# Nanobody designs against an archaeal PadR domain protein

Target, an archaeal transcription regulator PadR N-terminal domain-containing protein: MKRGRPVSSQIRQNIIEILYFLGKSYGYDIYKVYMAVFPKITMRSVYYQLRKGVELEELKVERVIKEKGNYSWGSEAEKIYYKLGANAKPSGDKRIREYLEKIGKHGKD

Starting nanobody (VHH), numbered sequentially like the target: QVQLQESGGGLVQAGGSLRLSCAASGTLFSLAVLGWYRQAPGKERELVASINSDGYTVYADSVKGRFTISRDNAKNTVYLQMNSLKPEDTAVYYCAVLVILLRRGLTVYDYWGQGTQVTVSS

Modelled complex:
Amino acid sequence: MKRGRPVSSQIRQNIIEILYFLGKSYGYDIYKVYMAVFPKITMRSVYYQLRKGVELEELKVERVIKEKGNYSWGSEAEKIYYKLGANAKPSGDKRIREYLEKIGKHGKD
Amino acid sequence: QVQLQESGGGLVQAGGSLRLSCAASGTLFSLAVLGWYRQAPGKERELVASINSDGYTVYADSVKGRFTISRDNAKNTVYLQMNSLKPEDTAVYYCAVLVILLRRGLTVYDYWGQGTQVTVSS
């Protein structure tokens, strides 16, 4: 008999599902997709679960990219890109595919 | 632009095996999430298996352990190995692009093959 997963592990599973379709992405991008598809969470929760996912090898850091800021800002911003790790077990949650399809169709309008 | 063409369908006895192939044209195959769908008469089309650009796979519960999806990016081809076939596997099988993610402006996929019939007799 299987027990239900804790809320925090469901958040991480949802992130795994997002990355299954995106391939790789960074925290704010993952957060935006999450907020469009699943019950609302905080950005802090996303970063906590990303860090936990790397610790558990469900996720891995793909690379760290420094991006140039605005001209007036003149600084670089660091983006940490994540992808699925060896222990990820995606199920192919169709809610994410459906969302991605919707924003593609909307962009053509 | 992507064009998809399935092959490998046919008639097979229950317990038998078939291997479906889907040849794709286009420059973005290696970036795509690809899948096999099936549709039996009077039923909605359902996802059978998908494979992402890094090779992670997802299967419908009804085919887990019997079907294996794979891809060969050098040949622009995705495969579905179907073992231990059952009469309820009878359907038209479609290859499809589920997602191609080039940029934040996701391209909606409506790229489908023509379908290949699989018939499993008891």

All structures and binding effects here were predicted, and none were measured.

## Design 1: V108I

Binder V108, in CDR3, packed against target E101. Applied to the starting design, V108I was predicted to be binding-neutral. Isoleucine lay against target L100 instead, apparently trading one contact for another, and was not kept.

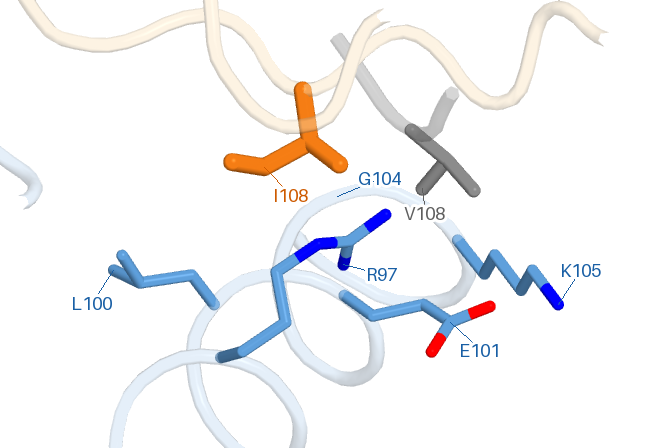
V108I near target L100 and E101, with the old side chain gray, the new one orange and target residues blue. Each close-up shows one of several predicted models, with close polar atoms joined by dashes; a bond that most other predictions lack is treated as absent in the text.

## Design 2: D54E

Binder D54, in CDR2, formed a salt bridge with target K83. With D54E, predicted affinity was neither raised nor lowered relative to the running best. Glutamate kept the bridge and reached target G23, but approached the like-charged E62, while binder Y56 lost target P90. These effects may have cancelled, and D54 stayed.

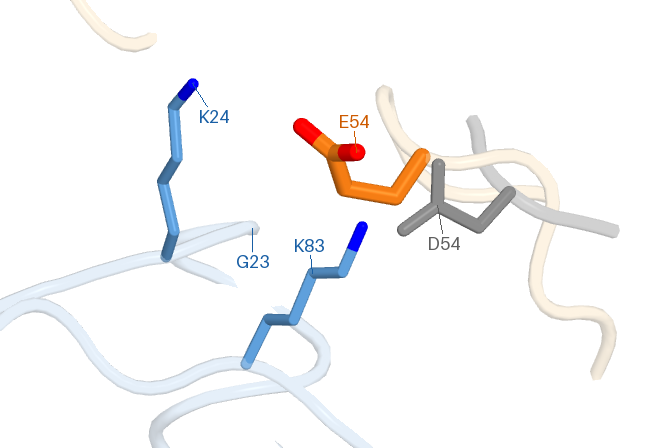
D54E beside target G23, K24 and K83.

## Design 3: N52Q, D54S

In CDR2, N52 rested on target Y20 and hydrogen-bonded to its backbone, while D54 paired with target K83. After N52Q and D54S, the binder was predicted to bind far more loosely. No reliable pose emerged. A misplaced amide or the missing charge could have been responsible.

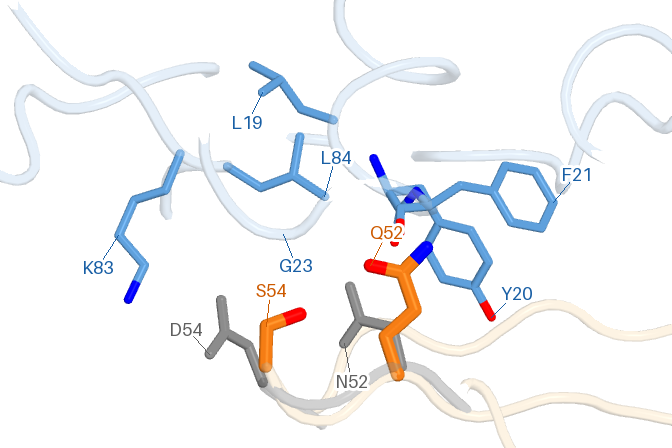
N52Q and D54S overlaid on the earlier pose, near target Y20 and K83.

## Design 4: Y56V, V108W

Y56, in CDR2, contacted target Y20, L84 and P90 and hydrogen-bonded to the backbone of L84 and G85; binder V108 met target E101. Together, Y56V and V108W were binding-neutral in the prediction. The pose shifted: valine kept only Y20 and L84, tryptophan grazed target G104, and binder L106 lost target L100. The contacts did not explain this tolerance. Neither change was kept.

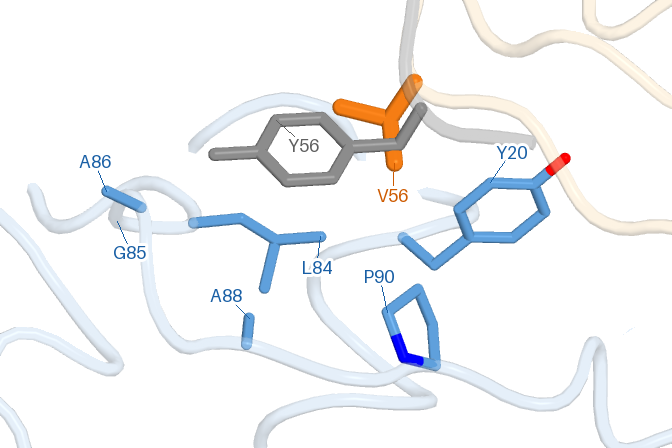
Y56V near target Y20, L84 and P90.

## Design 5: V33I, N52D

V33, in CDR1, brushed target Y20 and F21, and binder N52 bonded to the Y20 backbone. With V33I and N52D, predicted affinity fell far below the running best. The binder could not be placed reliably. Aspartate lacks asparagine's side-chain hydrogen-bond donor, a plausible cause, though V33I was not tested separately.

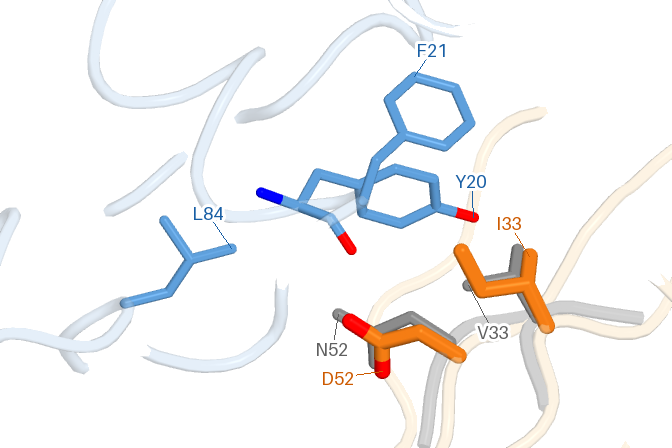
N52D and V33I overlaid on the earlier pose, near target Y20 and F21.

## Design 6: L98I

L98, in CDR3, lay against target R97. After L98I, the binder was expected to bind about as before. Isoleucine added target F21, but binder Y56 lost target P90, perhaps offsetting the gain. L98 stayed.

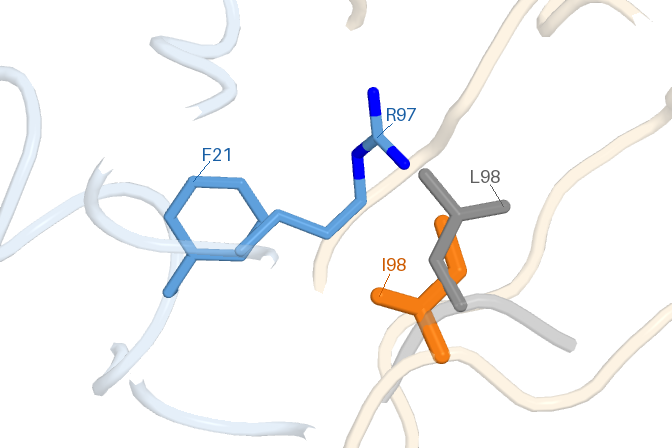
L98I beside target F21 and R97.

## Design 7: N52D, Y56F, L101G

Binder N52 and Y56 both hydrogen-bonded to the target backbone, and L101, in CDR3, touched target L22. Applied to the running best, N52D, Y56F and L101G strongly disfavored predicted binding. No dependable complex emerged. Removing two donors and a hydrophobic side chain at once left the cause unresolved.

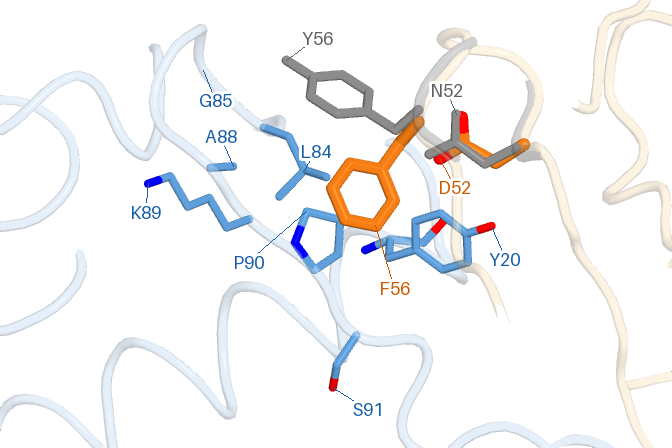
Y56F and N52D overlaid on the earlier pose, near target Y20, L84 and G85.

## Design 8: N52H, V58N, R104Y

Binder N52 engaged target Y20; V58, in CDR2, covered target Y20 and P90–G92; and R104, in CDR3, sat near the like-charged target K32. With N52H, V58N and R104Y, computed affinity was sharply lowered. The pose was uncertain. Any relief of repulsion was probably outweighed by disturbance around Y20.

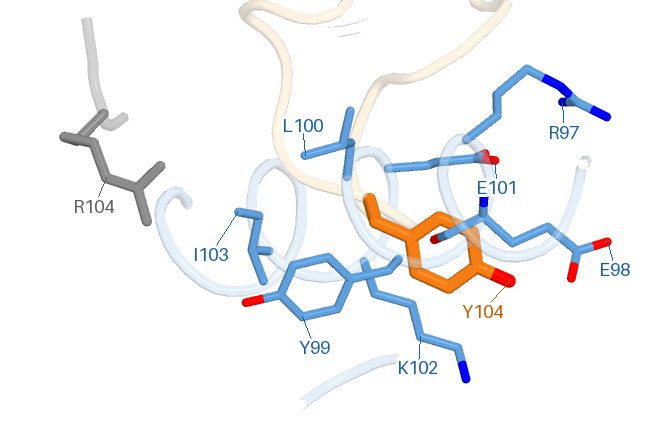
R104Y overlaid on the earlier pose, with target R97 through I103.

## Design 9: N52W

Binder N52 set a small amide against target Y20 and its backbone. After N52W alone, the binder was predicted to bind much more loosely. No credible pose remained. A bulky indole probably could not fit or reproduce the hydrogen bond, and this isolated change made position 52 a suspect in the earlier combinations.

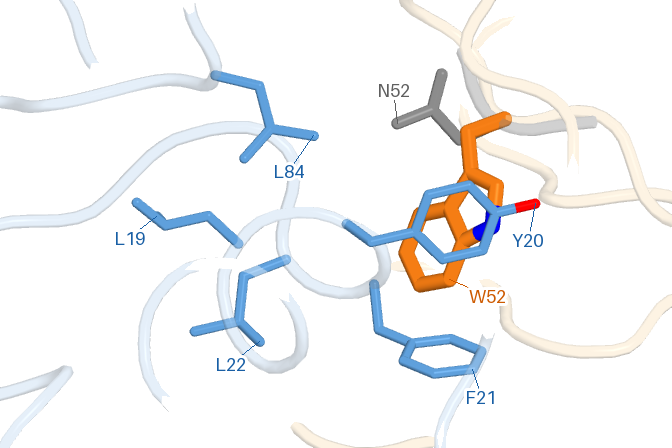
N52W overlaid on the earlier pose, near target L19 through L22.

## Design 10: I51P, Y56S, L101V

The backbone of I51, in CDR2, hydrogen-bonded to target Y20. Binder Y56 lay on target Y20, L84 and P90, and binder L101 on target L22. Together, I51P, Y56S and L101V heavily disfavored modelled binding. The complex could not be modelled reliably. Proline lacks a backbone NH, and the other changes removed packing surface; any could have mattered.

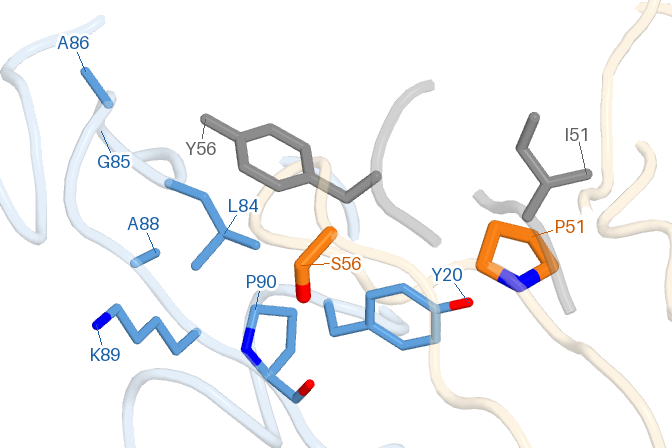
Y56S and I51P overlaid on the earlier pose, near target Y20, L84 and P90.

## Design 11: N52Q, V58N, L106M

Binder N52 and V58 shared target Y20, while L106, in CDR3, met target L100. With N52Q, V58N and L106M, expected affinity dropped far below the running best. Placement was again unreliable. Altering two Y20 partners was a likely cause, leaving methionine's own effect unknown.

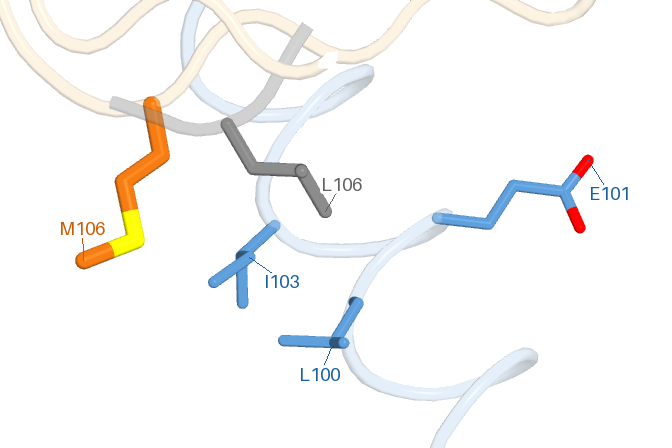
L106M overlaid on the earlier pose, near target L100, E101 and I103.

## Design 12: S50E

S50, in CDR2, made two hydrogen bonds to target Y20, one involving backbone. After S50E, the binder was predicted to bind more loosely. Glutamate kept one bond, packed on Y20 and formed a salt bridge with target R97. However, the pose shifted and contacts were exchanged, with binder V58 losing target P90 and binder L101 losing target L22. The longer side chain seemed to cost more than the bridge repaid.

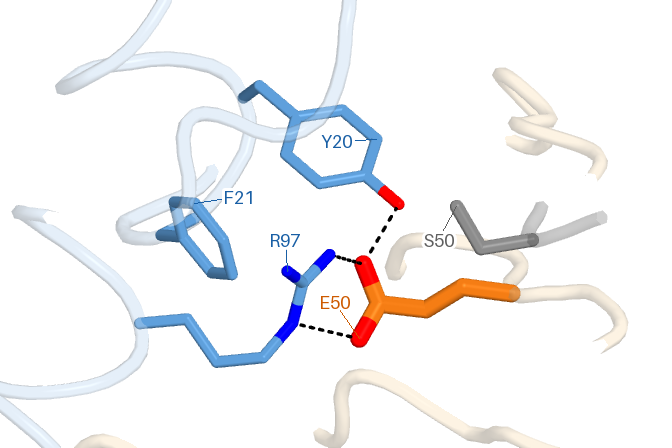
S50E beside target Y20, F21 and R97.

## Design 13: S50V

Binder S50 offered target Y20 a compact hydroxyl. Applied to the running best, S50V strongly disfavored predicted binding. No trustworthy pose was found. Valine is branched and its side chain cannot hydrogen-bond, suggesting that this site needed both small size and polarity.

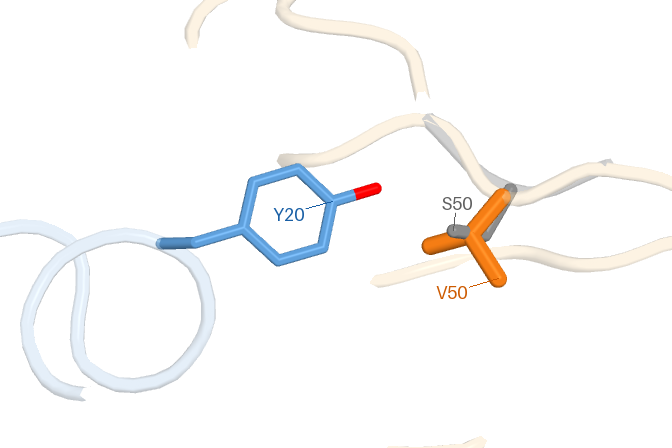
S50V overlaid on the earlier pose, beside target Y20.

## Design 14: Y56W, V108H

Binder Y56 lay on target Y20, L84 and P90, with hydrogen bonds to the backbone, and binder V108 touched target E101. With Y56W and V108H, predicted affinity was raised, giving a new running best. Tryptophan gave up those bonds but extended its packing to target G85, A86 and A88. Histidine reached target G104 and K105, while binder L101 lost target L22. Broader coverage probably helped, though neither change was isolated.

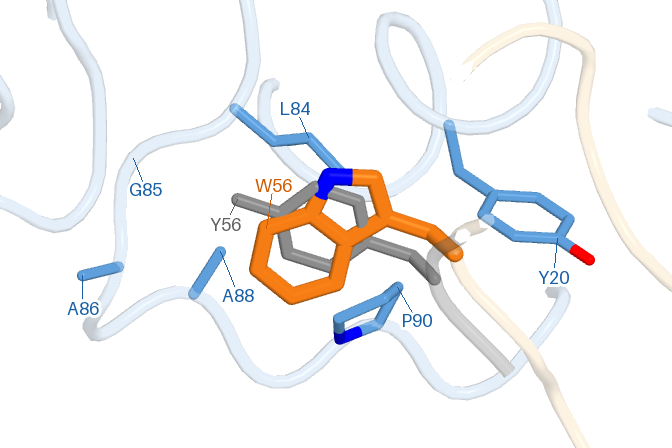
Y56W with target Y20, L84, G85, A86, A88 and P90.

## Design 15: S50Q, D110N

Binder S50 bonded to target Y20, and D110, in CDR3, only grazed target K105 and K108. After S50Q and D110N, the binder was expected to bind far more loosely. It had no reliable pose. Crowding at position 50 would fit the earlier results, but losing a negative charge near lysines might also have hurt.

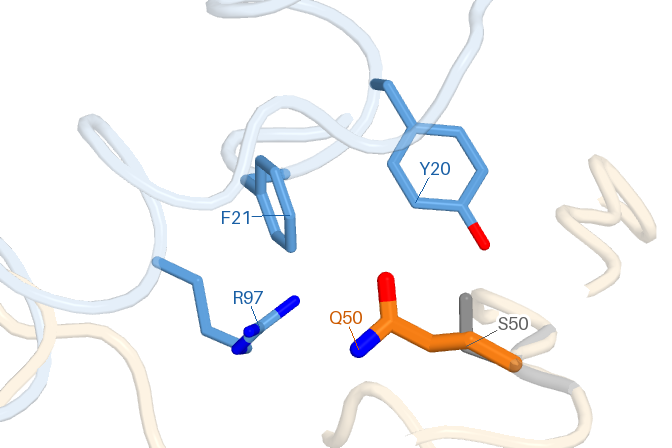
S50Q overlaid on the earlier pose, near target Y20, F21 and R97.

## Design 16: T57K, V58L

In CDR2, T57 skimmed target Y20, while V58 covered target Y20 and P90–G92. Applied to the running best, T57K and V58L disfavored computed binding. Lysine remained peripheral and leucine lost G92. The pose moved, separating binder W56 from target A86 and binder H108 from target G104. Leucine may have been too long for this spot, though lysine could have contributed.

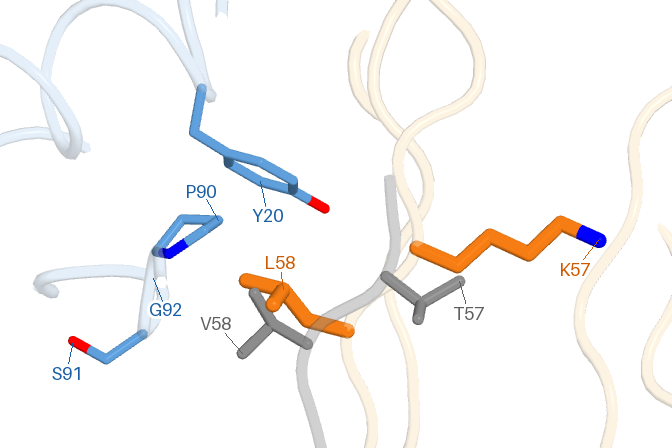
V58L and T57K near target Y20, P90, S91 and G92.

## Design 17: L98M

Binder L98 rested against target R97. With L98M, predicted affinity rose above the running best, and the change was carried forward. Methionine reached target F21, R97 and L100. In the shifted pose, framework Y37 hydrogen-bonded to target R97 and binder I100 gained target F21 and L22, although binder V99 lost target L100 and binder H108 lost target G104. A flexible, unbranched chain probably fitted between these helical residues better than leucine or isoleucine.

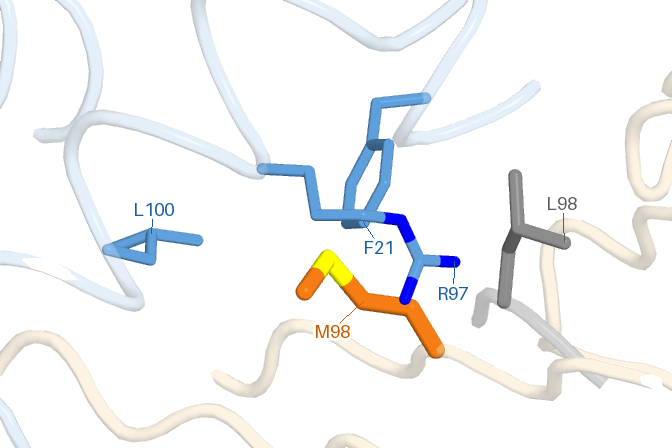
L98M with target F21, R97 and L100.

## Design 18: L31I, N52G

L31, in CDR1, lightly touched target F21, and binder N52 bonded to the backbone of target Y20. After L31I and N52G, the binder was predicted to bind much more loosely. No convincing pose emerged. Losing the amide was the likelier cause, since every design that replaced N52 fared similarly.

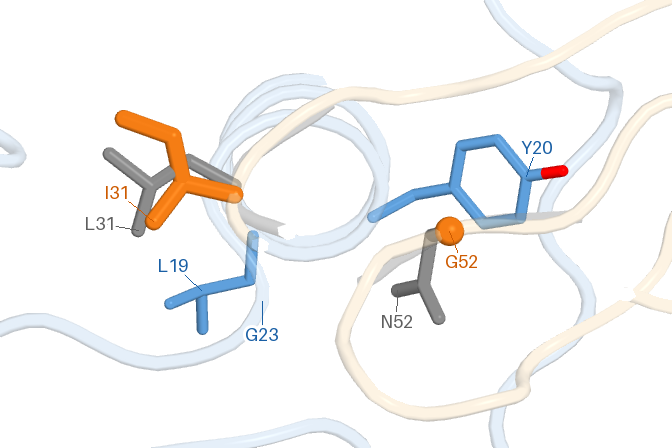
N52G and L31I overlaid on the earlier pose, near target L19, Y20 and G23.

## Design 19: L28P, D54M, H108V

L28, in CDR1, made no steady target contact, and binder D54 now only brushed target G23 and K83. Binder H108 contacted target L100 and K105, with hydrogen bonds to the backbone of K105 and G107. Applied to the running best, L28P, D54M and H108V favored predicted binding and were all kept.

Proline made no steady contact either, and methionine settled on target G23. The restored valine packed against target L100, I103 and G104 and paired backbone to backbone with K105. Binder M98 exchanged target F21 for E101, and binder I100 lost target L22 and L100. Added nonpolar packing may have helped, but the credit could not be divided.

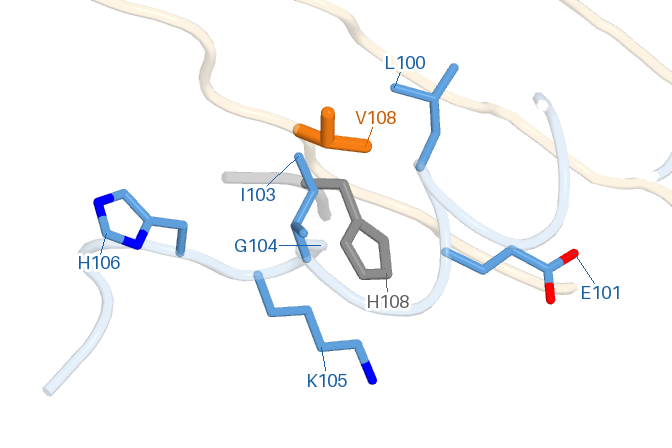
H108V near target L100, I103, G104 and K105.

## The best design overall

Design 19 carried L28P, D54M, Y56W and L98M relative to the start. Its predicted binding was far better, and its interface was modelled with confidence.

Final sequence: QVQLQESGGGLVQAGGSLRLSCAASGTPFSLAVLGWYRQAPGKERELVASINSMGWTVYADSVKGRFTISRDNAKNTVYLQMNSLKPEDTAVYYCAVMVILLRRGLTVYDYWGQGTQVTVSS

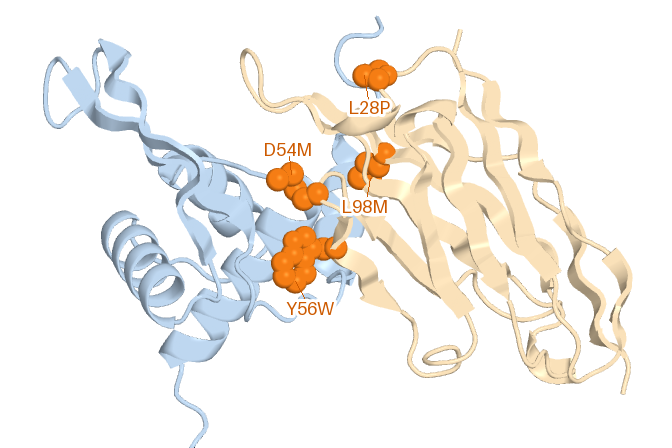
The final complex, with the target pale blue, the binder pale orange and side chains that differ from the start as orange spheres.

## What this target wants

The predictions favored a precise polar fit around target Y20: a small serine at binder position 50, the backbone of I51, and asparagine at 52. Beside these, they favored a broad aromatic at 56 over target L84–P90 and a compact valine at 58 against P90–G92. Position 54 did not need a salt bridge in the final design.

In CDR3, they favored flexible methionine at 98 against target R97, L100 and E101. Hydrophobic binder residues I100, L102, L106 and V108 covered target F21, L22, L100 and I103, although position 108 tolerated several side chains. Binder Y37 and D110 supplied polar partners for target R97.

The predictions argued most clearly against replacing S50 or N52, even to gain a salt bridge. Proline at 51 and asparagine or leucine at 58 also warranted caution, though they appeared only in combinations.